# Fitting a Minibinder to a Streptomyces DUF4188 Protein

How does a small helical protein hold a surface made largely of aromatic rings and greasy side chains? This site on a DUF4188 domain-containing protein from Streptomyces poses that problem. It offers tryptophans, a phenylalanine and aliphatic groups to cover, with polar atoms among them that need either water or a partner.

Target sequence: MARIEQGRVNVDTGHGFVLFLVGMRINYLWKVHKWWPAFTAMPKLLVELGEDPELGLLGSRMSRRGRTITVVQYWRSAEHIEDFSKSREHRHRSYWKWFNRAVGSDGDVGIWHELYHVRPGSYEARYINMPEFGLGAAFGAEPGRRAEPE

Starting 76-residue binder: NEEAREILVMIIVEMMKGMSPEERKKFFRALIKFLKKSDDPDEKDLLKKILKTLAYYMNKNGVFGFDVDEFLEALQ

Initially, binder helix 1 runs from target P43 and F39 toward the strand residues M62, R64 and I69. Helix 2 meets target L29, W30 and V32, while helix 3 gathers around target W36.

All structures and outcomes here come from computation, not from experiment. Each mutant is built on the best design so far, the incumbent, and compared with it. Substitutions are always in the binder.

## Helix 3 and target W36

Should L to S at position 47 be considered a downgrade?

Result: Yes, a large predicted downgrade. Binder L47 lies against target W36, and with serine the model finds no reliable placement for the binder. A small hydroxyl side chain is probably a poor replacement for the hydrocarbon covering that ring.

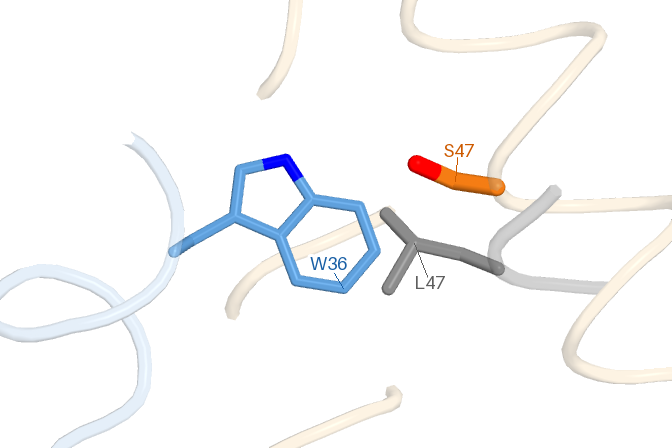
L to S at position 47, laid onto the earlier pose beside target W36, with the old side chain gray, the new one orange and target residues blue. These views use one predicted model apiece and draw its polar contacts as dashes; the text goes by what most predictions agree on, which may be fewer bonds.

How does L to M at position 47 rate: helps, hurts or neutral?

Result: It hurts predicted binding. Methionine still touches target W36, and binder L46 gains target T40. However, binder E43 loses its hydrogen bond to W36, and binder M15 leaves target R64 and I69. Greasiness alone seems insufficient here; leucine's branched shape may matter too.

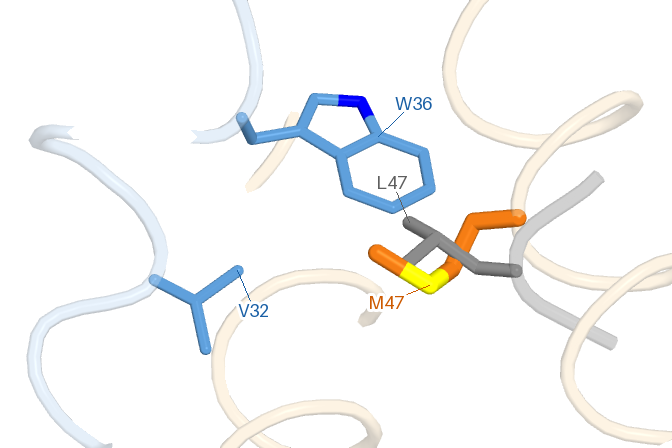
L to M at position 47, with target V32 and W36.

## Helix 1 and its neighbors

Would we improve on the incumbent with N to V at position 1, M to Y at position 15 and F to I at position 27?

Result: No, a predicted setback. The binder's N-terminal residue lets go of target V47. In helix 1, tyrosine keeps target L29 but trades I26, R64 and I69 for W30 and R67, while isoleucine in helix 2 loses target W35. The whole binder shifts, and no single substitution can be blamed.

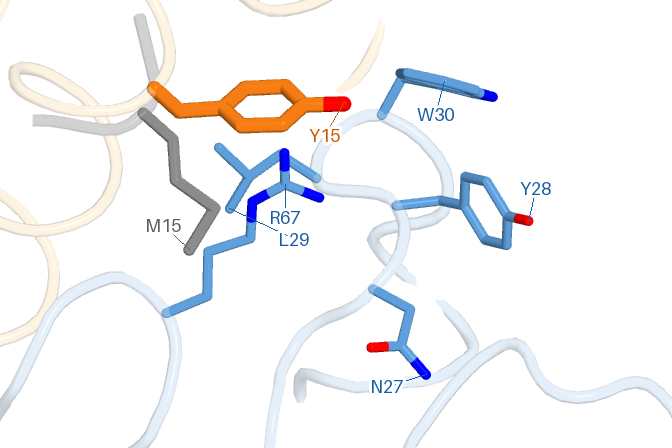
M to Y at position 15, with the old binder laid onto the new pose, near target L29, W30 and R67.

Does A to M at position 4 make a better binder?

Result: Yes, by prediction it does, and this mutant becomes the incumbent. Early in helix 1, alanine touches target P43 and K44; methionine keeps only P43, and binder L8 loses target T40. Those changes don't explain the gain, though a longer nonpolar side chain may cover the proline more fully.

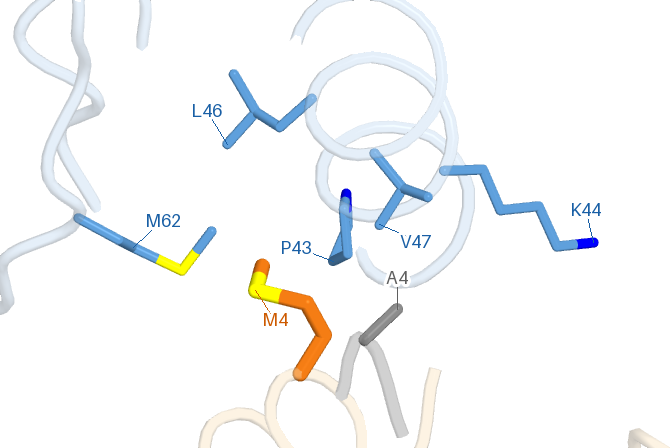
A to M at position 4, near target P43, K44 and M62.

## Around the target's aromatic rings

Would L to Y at position 46 hurt the binder's grip?

Result: Yes, it is predicted to weaken binding greatly. Both side chains reach target W36 from helix 3, but in the mutant, binder L8 loses target P43 and binder I12 loses target W35 and F39. The bulky ring may prevent helix 1 from settling.

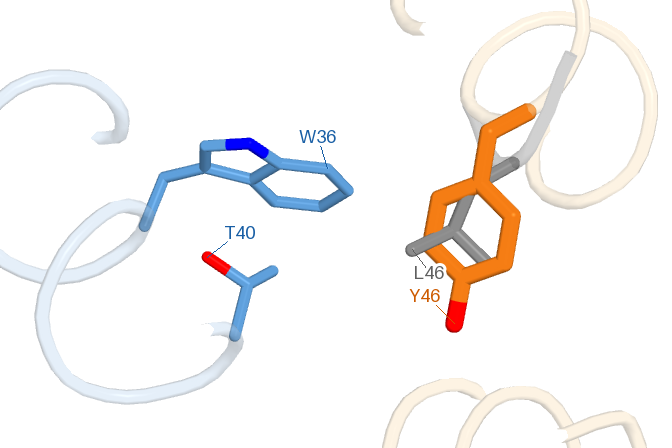
L to Y at position 46, with target W36 and T40.

Is it a downgrade to combine E to Y at position 23, E to Q at position 43 and L to M at position 47?

Result: Yes, a severe one in the model. Position 23, in helix 2, loses its faint touch on target W30. Glutamine keeps the hydrogen bond to target W36 but not the packing, while methionine stays against the ring. Binder I12 also loses target W35, and binder M15 loses target I69. The methionine is already unfavorable alone, but we cannot apportion the further decline.

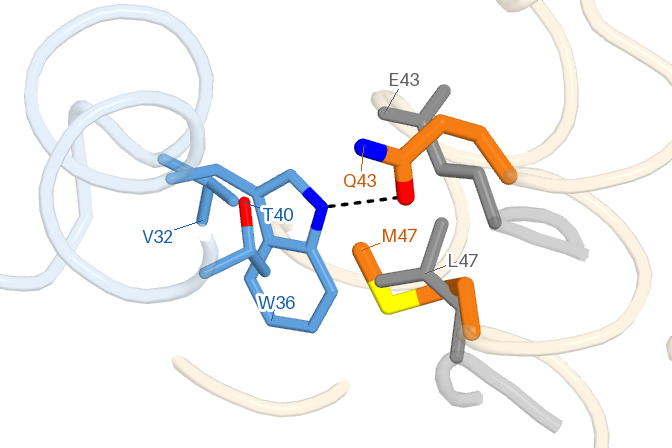
E to Q at position 43 and L to M at position 47, with target V32, W36 and T40.

How should we rate I to W at position 11, A to Y at position 30 and E to F at position 43 together?

Result: They hurt predicted binding badly. In the incumbent, binder I11 sits against target F39, M62 and I69, binder A30 against target W30, and binder E43 hydrogen-bonds to target W36. The mutant has no dependable pose. Three new rings may crowd the interface, and phenylalanine cannot supply that hydrogen bond.

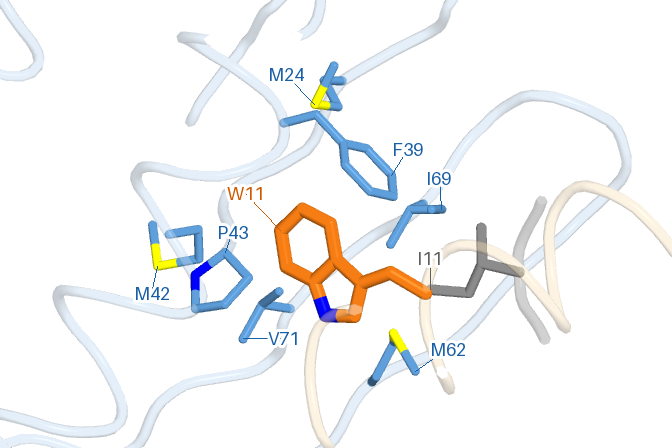
I to W at position 11, among target F39, M62 and I69.

Would M to L at position 4, L to M at position 8 and L to V at position 46 improve our design?

Result: No, the computed change is lateral, and the incumbent stays. Position 4 keeps target P43, position 8 in helix 1 adds target T40 to F39 and P43, and valine still meets target W36. These modest exchanges among nonpolar side chains appear tolerable as a set.

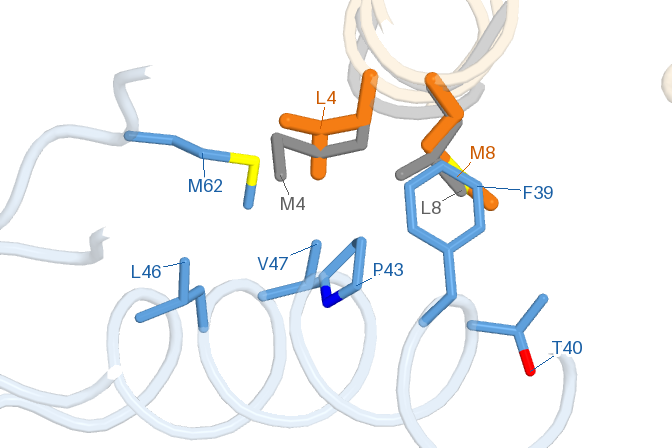
L to M at position 8 and M to L at position 4, near target F39, T40 and P43.

Do N to S at position 1, L to R at position 8 and F to L at position 27 make a better binder?

Result: No, it is predicted to be about the same. Position 1 loses a marginal contact with target V47. Arginine keeps target F39 and P43, plausibly using the hydrocarbon part of its side chain. Leucine holds target L29 and adds W30, while binder A30 loses W30 and binder I11 loses target F39. The incumbent stands.

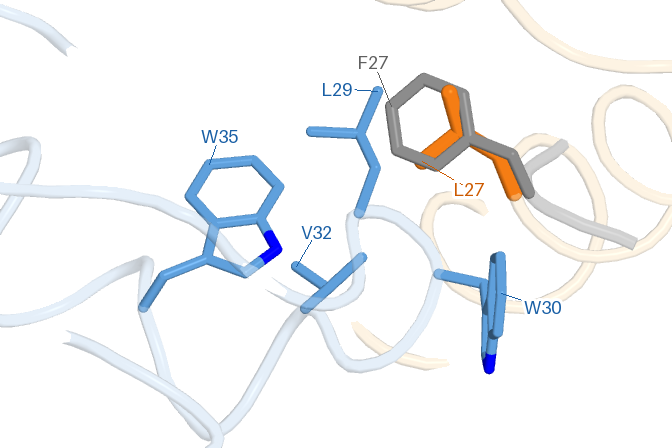
F to L at position 27, with target L29, W30, V32 and W35.

Would K to N at position 26, F to L at position 34 and I to L at position 50 hurt the grip?

Result: Yes, predicted binding is far weaker. In the incumbent's helix 2, K26 rests on target W30 and F34 spans target V32, H33 and W36; binder I50 meets W36 from helix 3. The mutant cannot be placed with confidence. Shrinking the helix 2 side chains may uncover those rings, but neither change is tested alone.

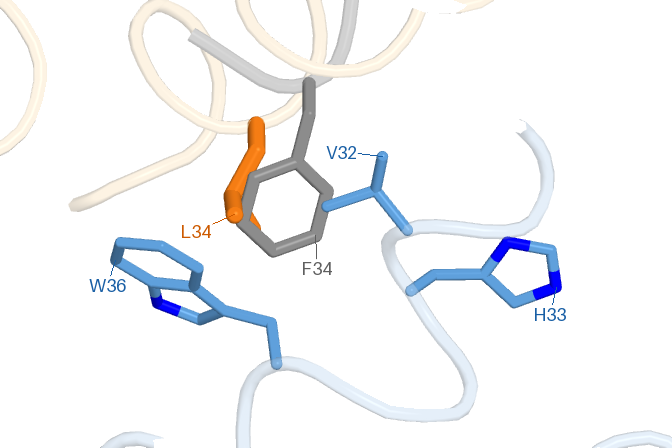
F to L at position 34, with target V32, H33 and W36.

## The interface and its margins

Should we count L to Q at position 8, M to V at position 16 and K to V at position 25 as a downgrade?

Result: No, a predicted upgrade, and all three carry forward. Glutamine retains leucine's contacts with target F39 and P43 and adds a hydrogen bond to the F39 backbone, although binder I11 loses F39. Binder V16, in helix 1, now grazes target L29; position 25, in helix 2, has no steady contact either way. The hydrogen bond is an attractive explanation, but nothing isolates it.

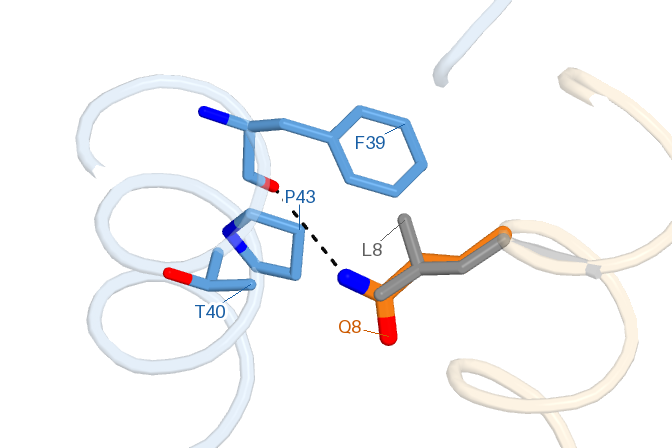
L to Q at position 8, with target F39, T40 and P43.

Do E to A at position 14, E to D at position 23 and I to L at position 50 help, hurt or neither?

Result: They are neutral in the prediction, so the incumbent remains. Alanine in helix 1 still touches target R64, aspartate stays on target W30, and leucine only brushes target W36. Binder E14 forms a salt bridge with R64 in the starting design but simply rests against it in the incumbent, which may explain why its charge seems dispensable.

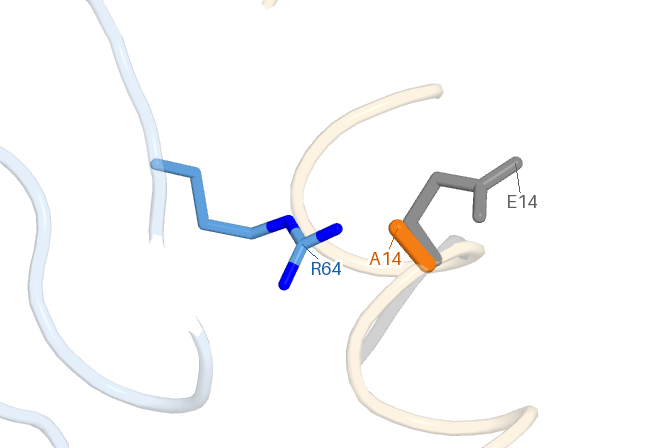
E to A at position 14, with target R64.

Would M to L at position 19, E to D at position 43 and N to Q at position 61 improve on the incumbent?

Result: Yes, a predicted improvement, and this mutant takes over. In the loop after helix 1, leucine keeps target L29 but gives up W30. Aspartate preserves both the packing and the hydrogen bond to target W36, and position 61, in helix 3, stays off the target. A shorter acid might hold that bond with less flexibility, but the contacts don't reveal the source of the gain.

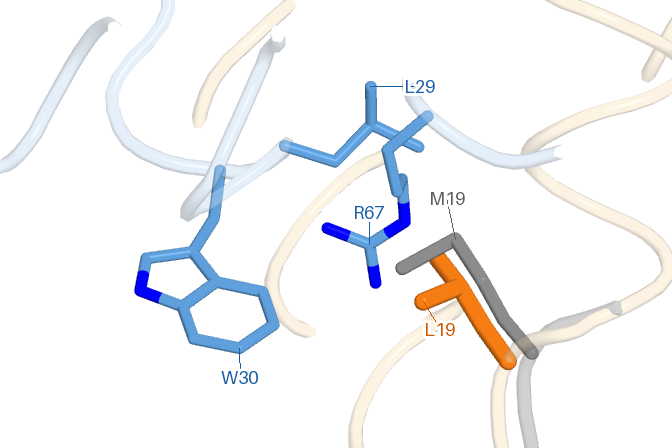
M to L at position 19, with target L29, W30 and R67.

Does D to L at position 43 make a better binder?

Result: No, a worse one by prediction. Leucine still lies against target W36 but cannot accept a hydrogen bond from its ring NH, and binder F27 also loses target W35. This single substitution suggests that a polar partner for the tryptophan is worth more here than extra hydrocarbon.

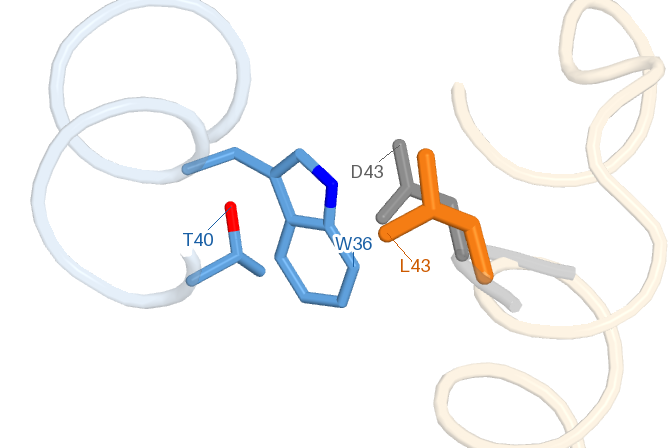
D to L at position 43, with target W36 and T40.

## Helix 1 and the target's strands

Would I to M at position 11, L to V at position 54 and L to F at position 72 hurt the grip?

Result: No, predicted binding holds about steady, and the incumbent stays. Methionine keeps target M62, R64 and I69 and adds S63. Positions 54 and 72, in helices 3 and 4, have no lasting target contact before or after. Elsewhere, binder F27 trades target W35 for W30, and binder M15 loses target G66.

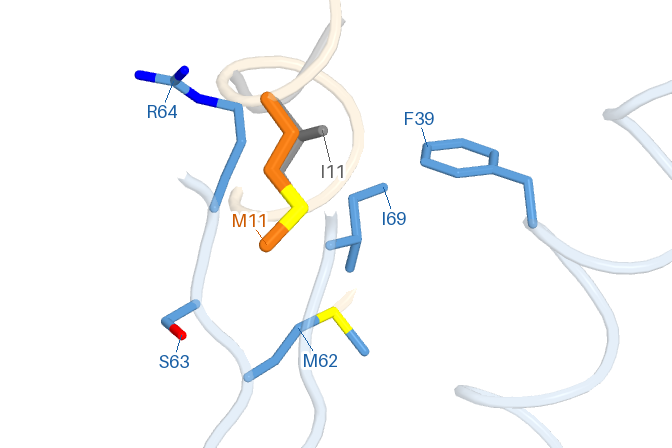
I to M at position 11 in the triple mutant, near target M62, S63, R64 and I69.

Is I to M at position 11, on its own, a downgrade?

Result: No, essentially a lateral move in the model, and it is not adopted. Methionine again adds target S63 to isoleucine's contacts. Either nonpolar side chain seems adequate on these strands, and touching more of the target need not improve a design.

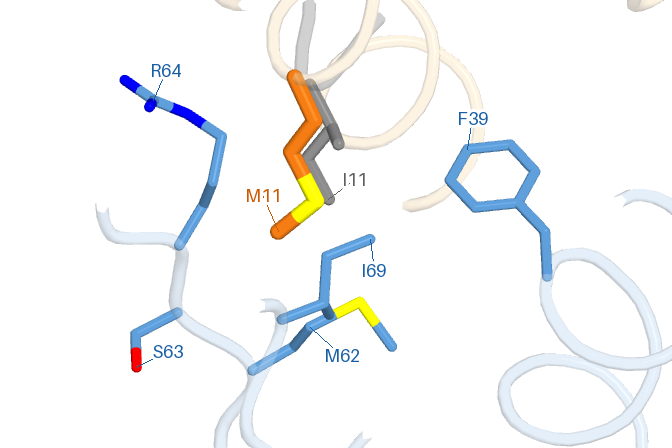
I to M at position 11 alone, near target M62, S63, R64 and I69.

How does M to Y at position 15 rate by itself?

Result: It hurts predicted binding greatly. Binder M15 nestles among target I26, L29, R64, G66, R67 and I69. Tyrosine keeps most of these and gains a hydrogen bond to the R67 backbone, but loses I69. Binder E23 also leaves target W30, and binder F27 leaves target V32. Both mutants with this tyrosine lose I69, suggesting that a rigid ring cannot follow methionine into the recess.

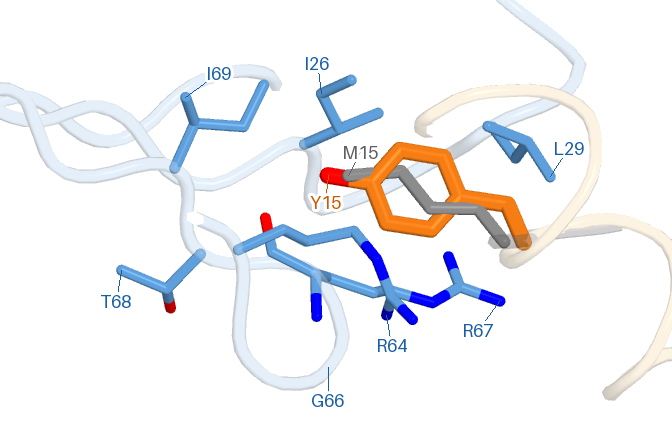
M to Y at position 15, near target I26, L29, R64, R67 and I69.

Would Q to M at position 8, M to A at position 15 and F to A at position 27 improve our design?

Result: No, a predicted setback. Methionine at position 8 adds target T40 but forfeits the backbone hydrogen bond. Binder A15 reaches only target L29, and binder A27 merely skims L29 and W30, leaving V32 and W35. Binder V16 settles on target L29 and binder L31 on target W35, while binder E14 loses target R64. Lost packing and the lost bond could both contribute.

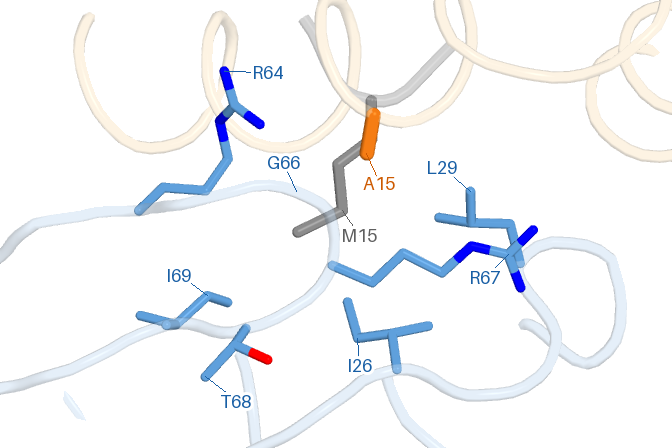
M to A at position 15, near target I26, L29, R64 and I69.

## What this target wants

The best design is the incumbent carrying M4, Q8, V16, L19, V25, D43 and Q61. Its predicted binding is far better than that of the starting design, and its interface is modelled with confidence.

Final sequence: NEEMREIQVMIIVEMVKGLSPEERVKFFRALIKFLKKSDDPDDKDLLKKILKTLAYYMNKQGVFGFDVDEFLEALQ

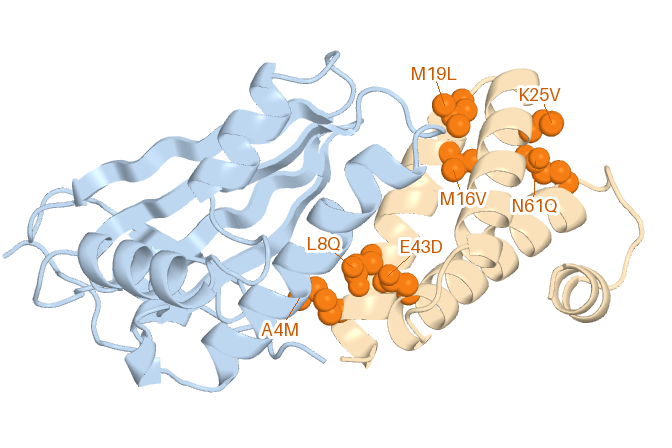
The final complex, with the target pale blue, the binder pale orange and side chains that differ from the start as orange spheres.

The predictions favor a close nonpolar surround for target W36, supplied by binder F34, L46, L47 and I50, with a hydrogen-bond acceptor such as aspartate at position 43. Leucine is preferred to serine or methionine at position 47, and to tyrosine at position 46.

Along helix 1, they favor a nonpolar side chain larger than alanine at position 4, against target P43. Isoleucine or methionine suits position 11 on the strands, and flexible methionine suits the recess at position 15. Glutamine at position 8 can pair with the target F39 backbone, though its benefit appears only alongside other substitutions. Binder I12 and F27 cover target W35, while binder L19, K26 and A30 line the target loop at L29 and W30.

The predictions argue against tyrosine at position 15, against introducing several large rings at once, and against removing the polar partner of target W36. An added contact or hydrogen bond appears useful only if the surrounding fit survives.